The target is a PAS domain S-box protein from a Gammaproteobacteria bacterium. Its binding site spans a face of beta strands, bearing Phe, Tyr, His and Arg side chains, along with a helix near the N-terminus and the neighbouring loops.

Target sequence: MNYSQEFENISDLIHNASVGIHFVNSDGIIIYANSTELEMLGYTEGEYIGHHTSEFQLEDHILCDMMTRLGQQETLKNYPAKVKAKQGVKYVLFNSTAYFKDEKFVHTRCFAADIYKPVYDAFVSHSEYFK

The starting design is a 67-residue minibinder with three helices and an N-terminal loop.

Starting sequence: MSLFSKSGGSRKEYKREILLDMSEDEEFKELLDDYIFGESGLSLEESIEKLSSIYKRFEKKKREELQ

Backbone model:
């Protein structure tokens, strides 16, 4: 087997995945973002990683709801959100989980899929998160 | 029709859906954390085999749903 090509495929699965991926720590700081997320949002690493996630969320109450649910060990599935990209508002679906150690929240694993506004509107309309 | 912006076709949407399905898998979550933080005790070969196995499992499931 060609291990060099398989190794590149694994890197492509994560760093160059077809969706954005980022981790947020217990202080709300973005501690990892893949190249797909950076390109999607138009930020450099220095503009994004090391910054508080609230800098990139358009709606503070939505960020609060997401973090509260993740802090209670809830998985977020296709949670629709608006984010502040460098070029303006982008619409995303978040699929997120959290890591806990000794029952303490450590970090999130957030998968961000950019979507068209009509798709965002449809998810908001049918979302259990926005009752 | 694609539900995602920047969709280049059904193949890219297919892979995106597989990855999103994998995002909740316990084995994948552990592998992802280890990759990001460099904390794995696995060799490169073991990590490749593990990730490939997870991906194939979800790809097979997706194919069966689509027939």
């Amino acid at each position: 087997m060609n291990y060099s090509q398989e190794f590149e495929n694994i890197s492509d699965l994560i760093h160059n995945a077809s969706v954005g991926i980022h981790f947020v720590n217990s202080d709300g700081i973005i501690i990892y973002a893949n190249s797909t997320e950076l390109e999607m949002l138009g930020y450099t690493e220095g503009e994004y990683i090391g910054h508080h996630t609230s800098e990139f969320q358009l709606e503070d109450h939505i960020l609060c709801d997401m973090m509260t649910r993740l802090g209670q060990q809830e998985t977020l599935k296709n949670y629709p959100a608006k984010v502040k990209a460098k070029q303006g508002v982008k619409y995303v679906l978040f699929n997120s989980t959290a890591y806990f150690k000794d029952e303490k929240f450590v970090h999130t694993r957030c998968f961000a899929a950019d979507i068209y506004k009509p798709v965002y509107d449809a998810f908001v309309s049918h979302s259990e998160y926005f009752k | 029709m694609s539900l995602f912006s920047k969709s280049g076709g059904s193949r890219k949407e297919y892979k995106r859906e597989i990855l999103l399905d994998m995002s909740e898998d316990e084995e994948f979550k552990e592998l992802l954390d280890d990759y990001i933080f460099g904390e794995s005790g696995l060799s490169l070969e073991e990590s490749i085999e593990k990730l490939s196995s997870i991906y194939k499992r979800f790809e097979k499931k997706k194919r069966e749903e689509l027939q």

All structures here are predictions, and every verdict on binding is computed from them rather than measured. Each variant makes one substitution in the template, the best design up to that point.

Q: Ile36, in the binder's second helix, packs against the target's Phe23 and Tyr32. What does Ile36Glu do?

A: It is predicted to destabilize the complex severely. The variant has no reliable docked position, so its contacts cannot be read. A carboxylate probably pays heavily for giving up water beside two aromatic rings. Ile36 stays.

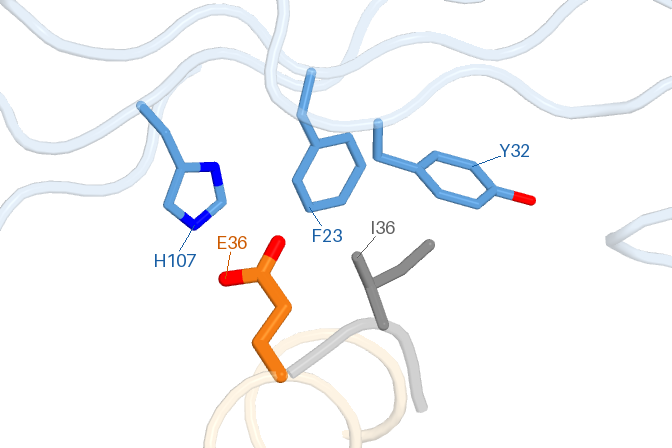
Ile36Glu, laid onto the earlier design's pose near Phe23, Tyr32 and His107, with the old side chain gray, the new one orange and target residues blue. Only one of the repeated predictions is pictured each time, with dashes for its possible hydrogen bonds; the text goes by what most predictions agree on, which may be fewer bonds.

Q: In the first helix, binder Arg16 hydrogen-bonds with the target's Ser18 and rests on Val19. How does Arg16Ile fare?

A: This substitution is expected to enhance affinity, and the variant becomes the template. Isoleucine gives up the hydrogen bonds but packs on both Ser18 and Val19, suggesting that this loop suits a compact nonpolar partner. Contacts also shift elsewhere, with binder Tyr55 reaching target Tyr3 and Phe7 and binder Leu44 leaving Phe7, so the gain may not be wholly local.

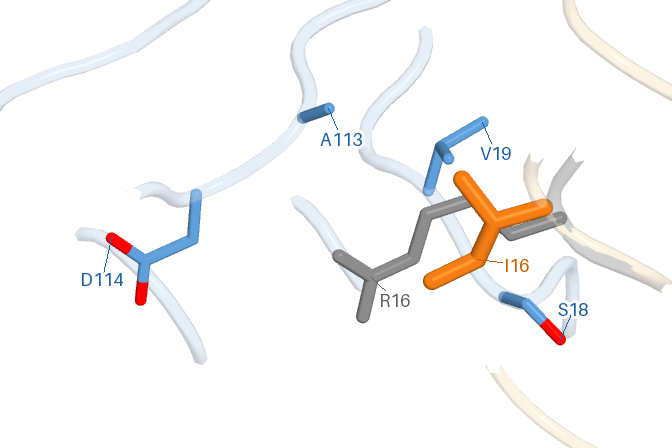
Arg16Ile with target Ser18, Val19, Ala113 and Asp114.

Q: Arg63, near the end of the binder's third helix, only grazes target Tyr3. Does Arg63Met matter?

A: Predicted binding is essentially unchanged. Methionine finds no lasting partner, and binder Tyr55, Lys56 and Glu59 lose their contacts with Tyr3, which suggests that these contribute little. The template keeps Arg63.

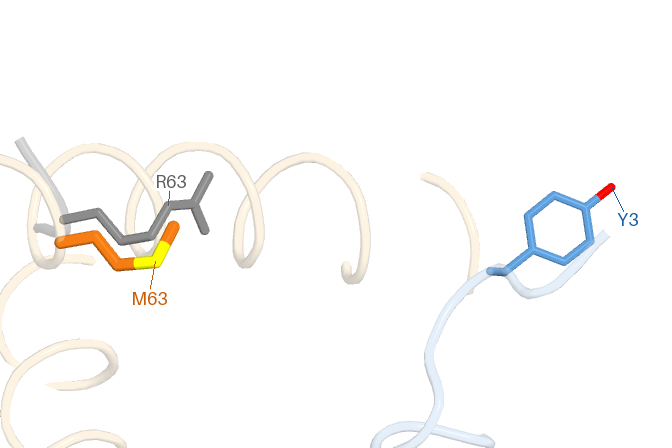
Arg63Met with target Tyr3.

Q: Binder Ser52, also in the third helix, brushes the target's Tyr3 and Ser4. What follows from Ser52Leu?

A: Predicted binding is reduced, so serine remains. Leucine does pack on target Phe7, and binder Met1 picks up contacts near the target's C-terminus, but binder Phe4 loses Ala113, while Tyr55 and Lys56 lose Tyr3. The rearrangement may cost more than the new packing returns, though the contacts do not settle the cause.

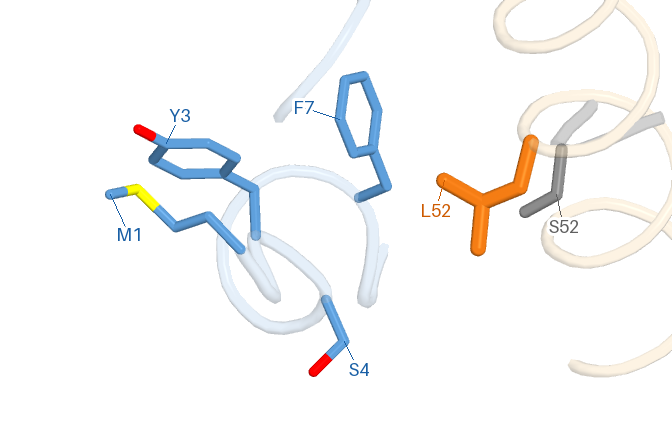
Ser52Leu with target Met1, Tyr3, Ser4 and Phe7.

Q: Back at binder Ile36, against target Phe23 and Tyr32, what happens with a positive charge, Ile36Arg?

A: The substitution is predicted to be highly damaging and is dropped. Again the model cannot place the binder with confidence. Arginine can stack on aromatic rings in other settings, but with both charges faring so badly, this patch appears to need a nonpolar side chain.

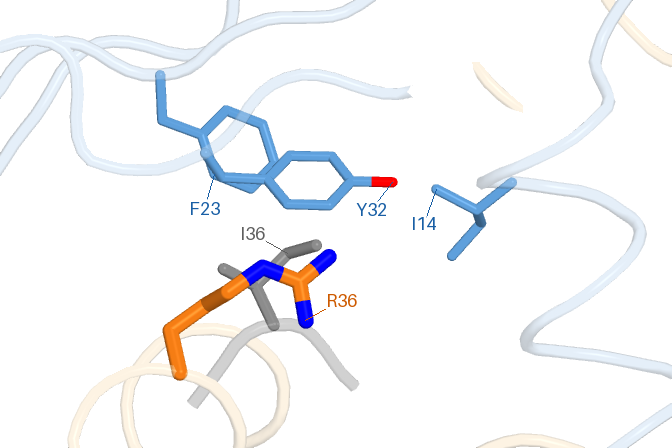
Ile36Arg with target Ile14, Phe23 and Tyr32.

Q: The template's Ile16 lies against target Ser18 and Val19. What is the effect of Ile16Lys?

A: Lysine is expected to reduce affinity, and Ile16 is retained. The new residue still packs on both partners and adds a backbone hydrogen bond to Ser18, while the third helix loses its Tyr3 contacts. Isoleucine now outperforms two long, positive side chains, so nonpolar character probably counts for more here than hydrogen bonding.

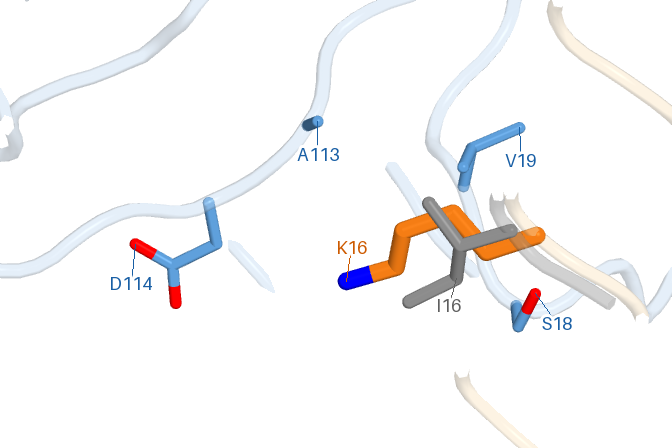
Ile16Lys with target Ser18, Val19, Ala113 and Asp114.

Q: Leu44, early in the binder's third helix, has no persistent contact with the target in this template. What about Leu44Glu?

A: It is predicted to stabilize the complex, and Glu44 joins Ile16 in the template. Glutamate has no persistent partner either, and a few contacts with target Ile10 and Tyr3 disappear elsewhere, so the interface does not explain the gain. One possibility is that glutamate suits the binder itself, since it tolerates solvent and is often favorable near a helix's N-terminal end.

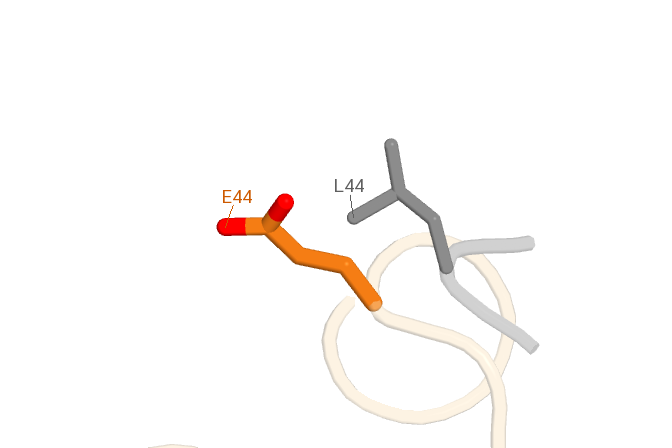
Leu44Glu, with the old binder laid onto the new pose and no target residue near enough to draw.

Q: Farther along that helix, binder Lys56 now lies against target Glu6. What does Lys56Arg bring?

A: The exchange is predicted to be tolerated, without benefit, and Lys56 stays. Arginine keeps the positive charge but holds no stable contact with the target. The touch on Glu6 therefore seems dispensable.

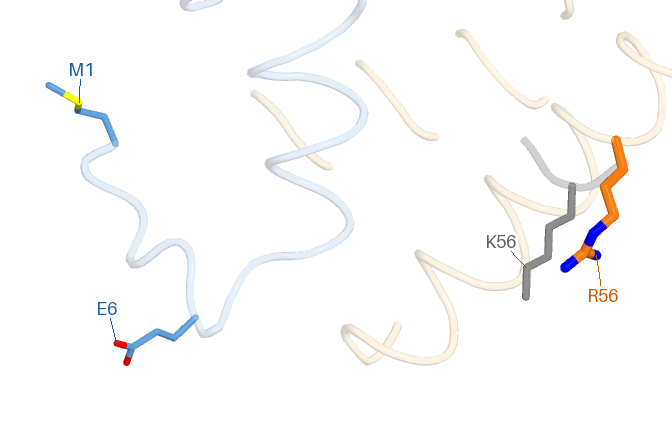
Lys56Arg with target Met1 and Glu6.

Q: Asp33, in the binder's second helix, packs against target Arg109 and forms a salt bridge with it. How does Asp33His compare?

A: A large loss of affinity is expected, so aspartate is kept. Histidine packs on target Tyr99 and His107 and hydrogen-bonds to the latter, but it leaves Arg109. Being mostly neutral, it cannot replace the charge pairing, which is probably worth much more than the new contacts.

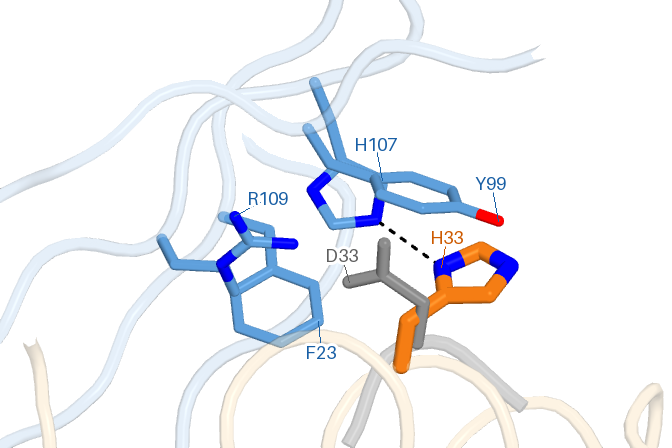
Asp33His with target Phe23, Tyr99, His107 and Arg109.

Q: One turn away, binder Lys29 packs on target Thr97 and Arg109, bringing two positive charges close together. What comes of Lys29Phe?

A: Predicted binding is sharply reduced, and Lys29 remains. No dependable arrangement of the complex emerges, leaving the reason uncertain. The substitution removes a like-charge pairing, but a rigid ring may fit poorly where a flexible chain can lie along the surface and turn its charge toward water.

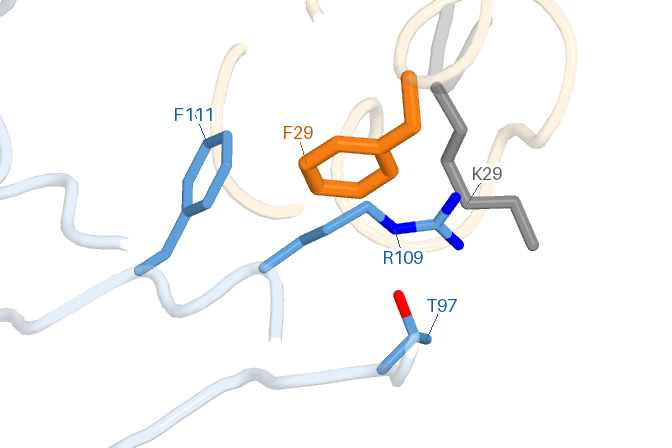
Lys29Phe with target Thr97, Arg109 and Phe111.

Q: In the present template, binder Ser52 makes only glancing contact with target Glu6. What does Ser52Lys change?

A: Predicted binding stays about level, and the template is unaltered. Lysine packs on target Phe7 and forms no salt bridge with Glu6. An acidic neighbour evidently does not guarantee a useful charge pair.

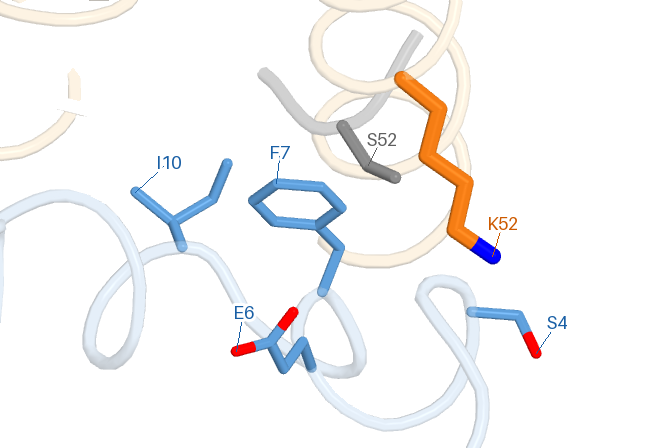
Ser52Lys with target Ser4, Glu6, Phe7 and Ile10.

Q: Phe28, in the binder's second helix, packs on target Phe111. What does one added hydroxyl do in Phe28Tyr?

A: It is predicted to destabilize the complex greatly, so Phe28 stays. The binder shifts, and tyrosine leaves Phe111 and only skims Arg109. Some contacts form elsewhere, but binder Leu3 loses target Val119, and binder Ser5 loses its hydrogen bonds to Asp114. Probably the hydroxyl cannot be accommodated in this nonpolar spot, and the resulting movement disturbs even the N-terminal loop.

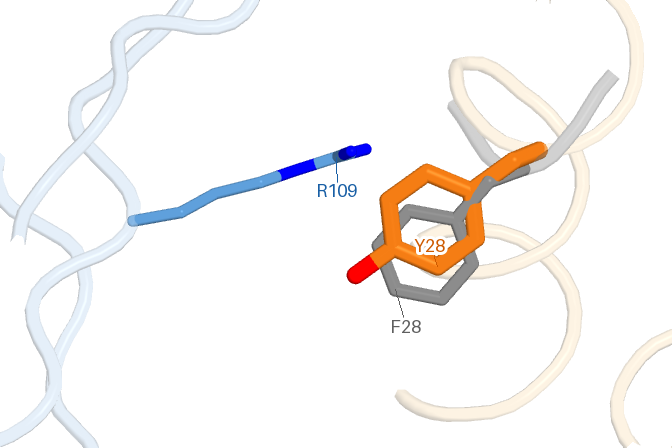
Phe28Tyr with target Arg109, the old binder laid onto the new pose.

Q: Binder Ser52 still sits at the fringe of target Glu6. How does Ser52Asn do?

A: Asparagine is predicted to be tolerated but no better, and it is not adopted. It packs on target Phe7 and hydrogen-bonds to that residue's backbone, while binder Tyr55 gains Glu6. Leucine, lysine and asparagine all reach Phe7 without improving the prediction, so that contact seems to offer little from this position.

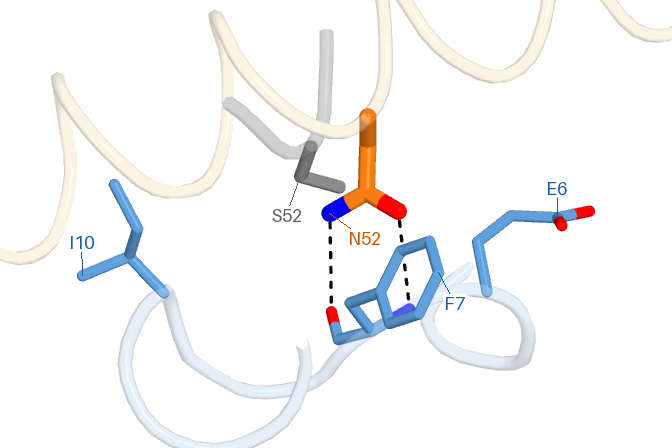
Ser52Asn with target Glu6, Phe7 and Ile10.

Q: Ile48, in the binder's third helix, packs against target Phe7 and Ile10. What is the result of Ile48Phe?

A: This one is predicted to be advantageous, and Phe48 enters the template alongside Ile16 and Glu44. The ring keeps both partners and extends over Glu8 and Asn9. Binder Arg11 also gains a salt bridge with target Glu6, against which binder Tyr55 now packs. The broader side chain likely covers this stretch more fully and may help position Glu6.

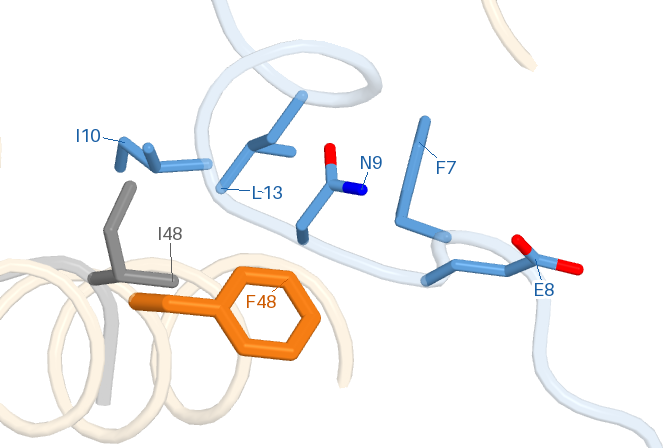
Ile48Phe with target Phe7, Glu8, Asn9, Ile10 and Leu13.

Q: Binder Lys29 continues to lie on target Thr97 and close to the positive Arg109. What about Lys29Arg?

A: No appreciable change in affinity is expected, and lysine is retained. Arginine keeps the same packing and the same like-charge proximity, while binder Tyr55 loses Glu6. Set beside the phenylalanine result, this suggests that a long, flexible, polar side chain fits here despite its charge.

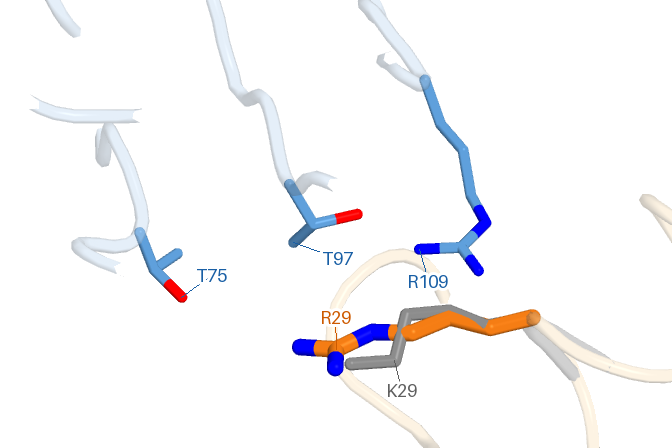
Lys29Arg with target Thr75, Thr97 and Arg109.

Q: Glu24, in the binder's first helix, packs on target Thr75 and Lys77 and forms a salt bridge with the lysine. What does Glu24Asp do?

A: The shorter acid is expected to reduce affinity, so Glu24 stays. Aspartate preserves the salt bridge and hydrogen-bonds to Thr75, but no longer packs against Lys77. Glutamate's extra methylene may provide better reach and packing, and aspartate is also generally less favorable within a helix.

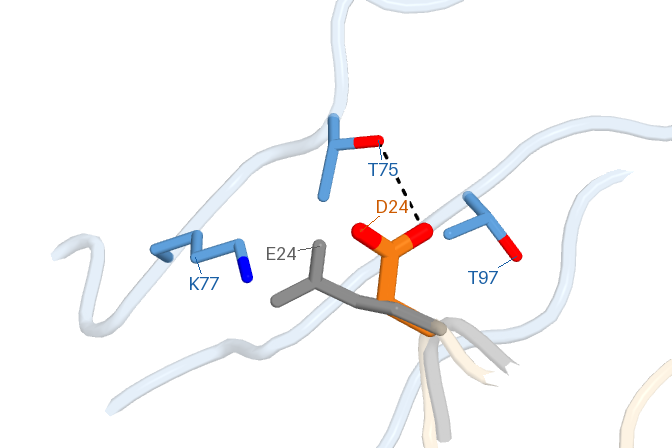
Glu24Asp with target Thr75, Lys77 and Thr97.

The best design overall carries Arg16Ile, Leu44Glu and Ile48Phe. Its predicted binding is greatly improved over the start, and its interface is modelled with confidence.

Final sequence: MSLFSKSGGSRKEYKIEILLDMSEDEEFKELLDDYIFGESGLSEEESFEKLSSIYKRFEKKKREELQ

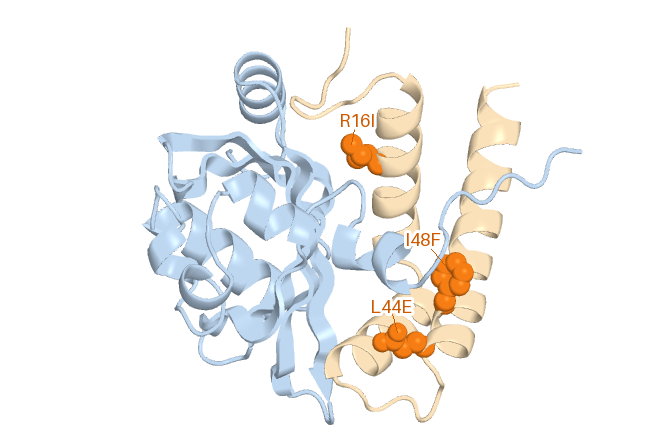
The final complex, with the target pale blue, the binder pale orange and the side chains that differ from the start as orange spheres.

For this target, the predictions favor a nonpolar core on the binder's second helix, with Phe28 against target Phe111 and Ile36 against Phe23 and Tyr32. Binder Leu32 and Phe37 share that surface, and the N-terminal loop hydrogen-bonds to target Asp114, though no variant tests these directly. Around the core, the models favor Asp33 paired with target Arg109, the longer acid Glu24 with Lys77, and lysine or arginine at binder position 29. They also prefer a compact nonpolar residue at 16, beside target Ser18 and Val19, and an aromatic ring at 48, across target Phe7 to Ile10. Glutamate is favored over leucine at 44 for unclear reasons, although it does touch target Ile10 in the final model.

The substitutions tried at binder positions 52, 56 and 63 bring no predicted gain. The largest predicted losses come from a charge at 36, a hydroxyl on the ring at 28, phenylalanine at 29 and histidine in place of the acid at 33. Lysine at 16, leucine at 52 and aspartate at 24 carry smaller predicted costs and are also best avoided.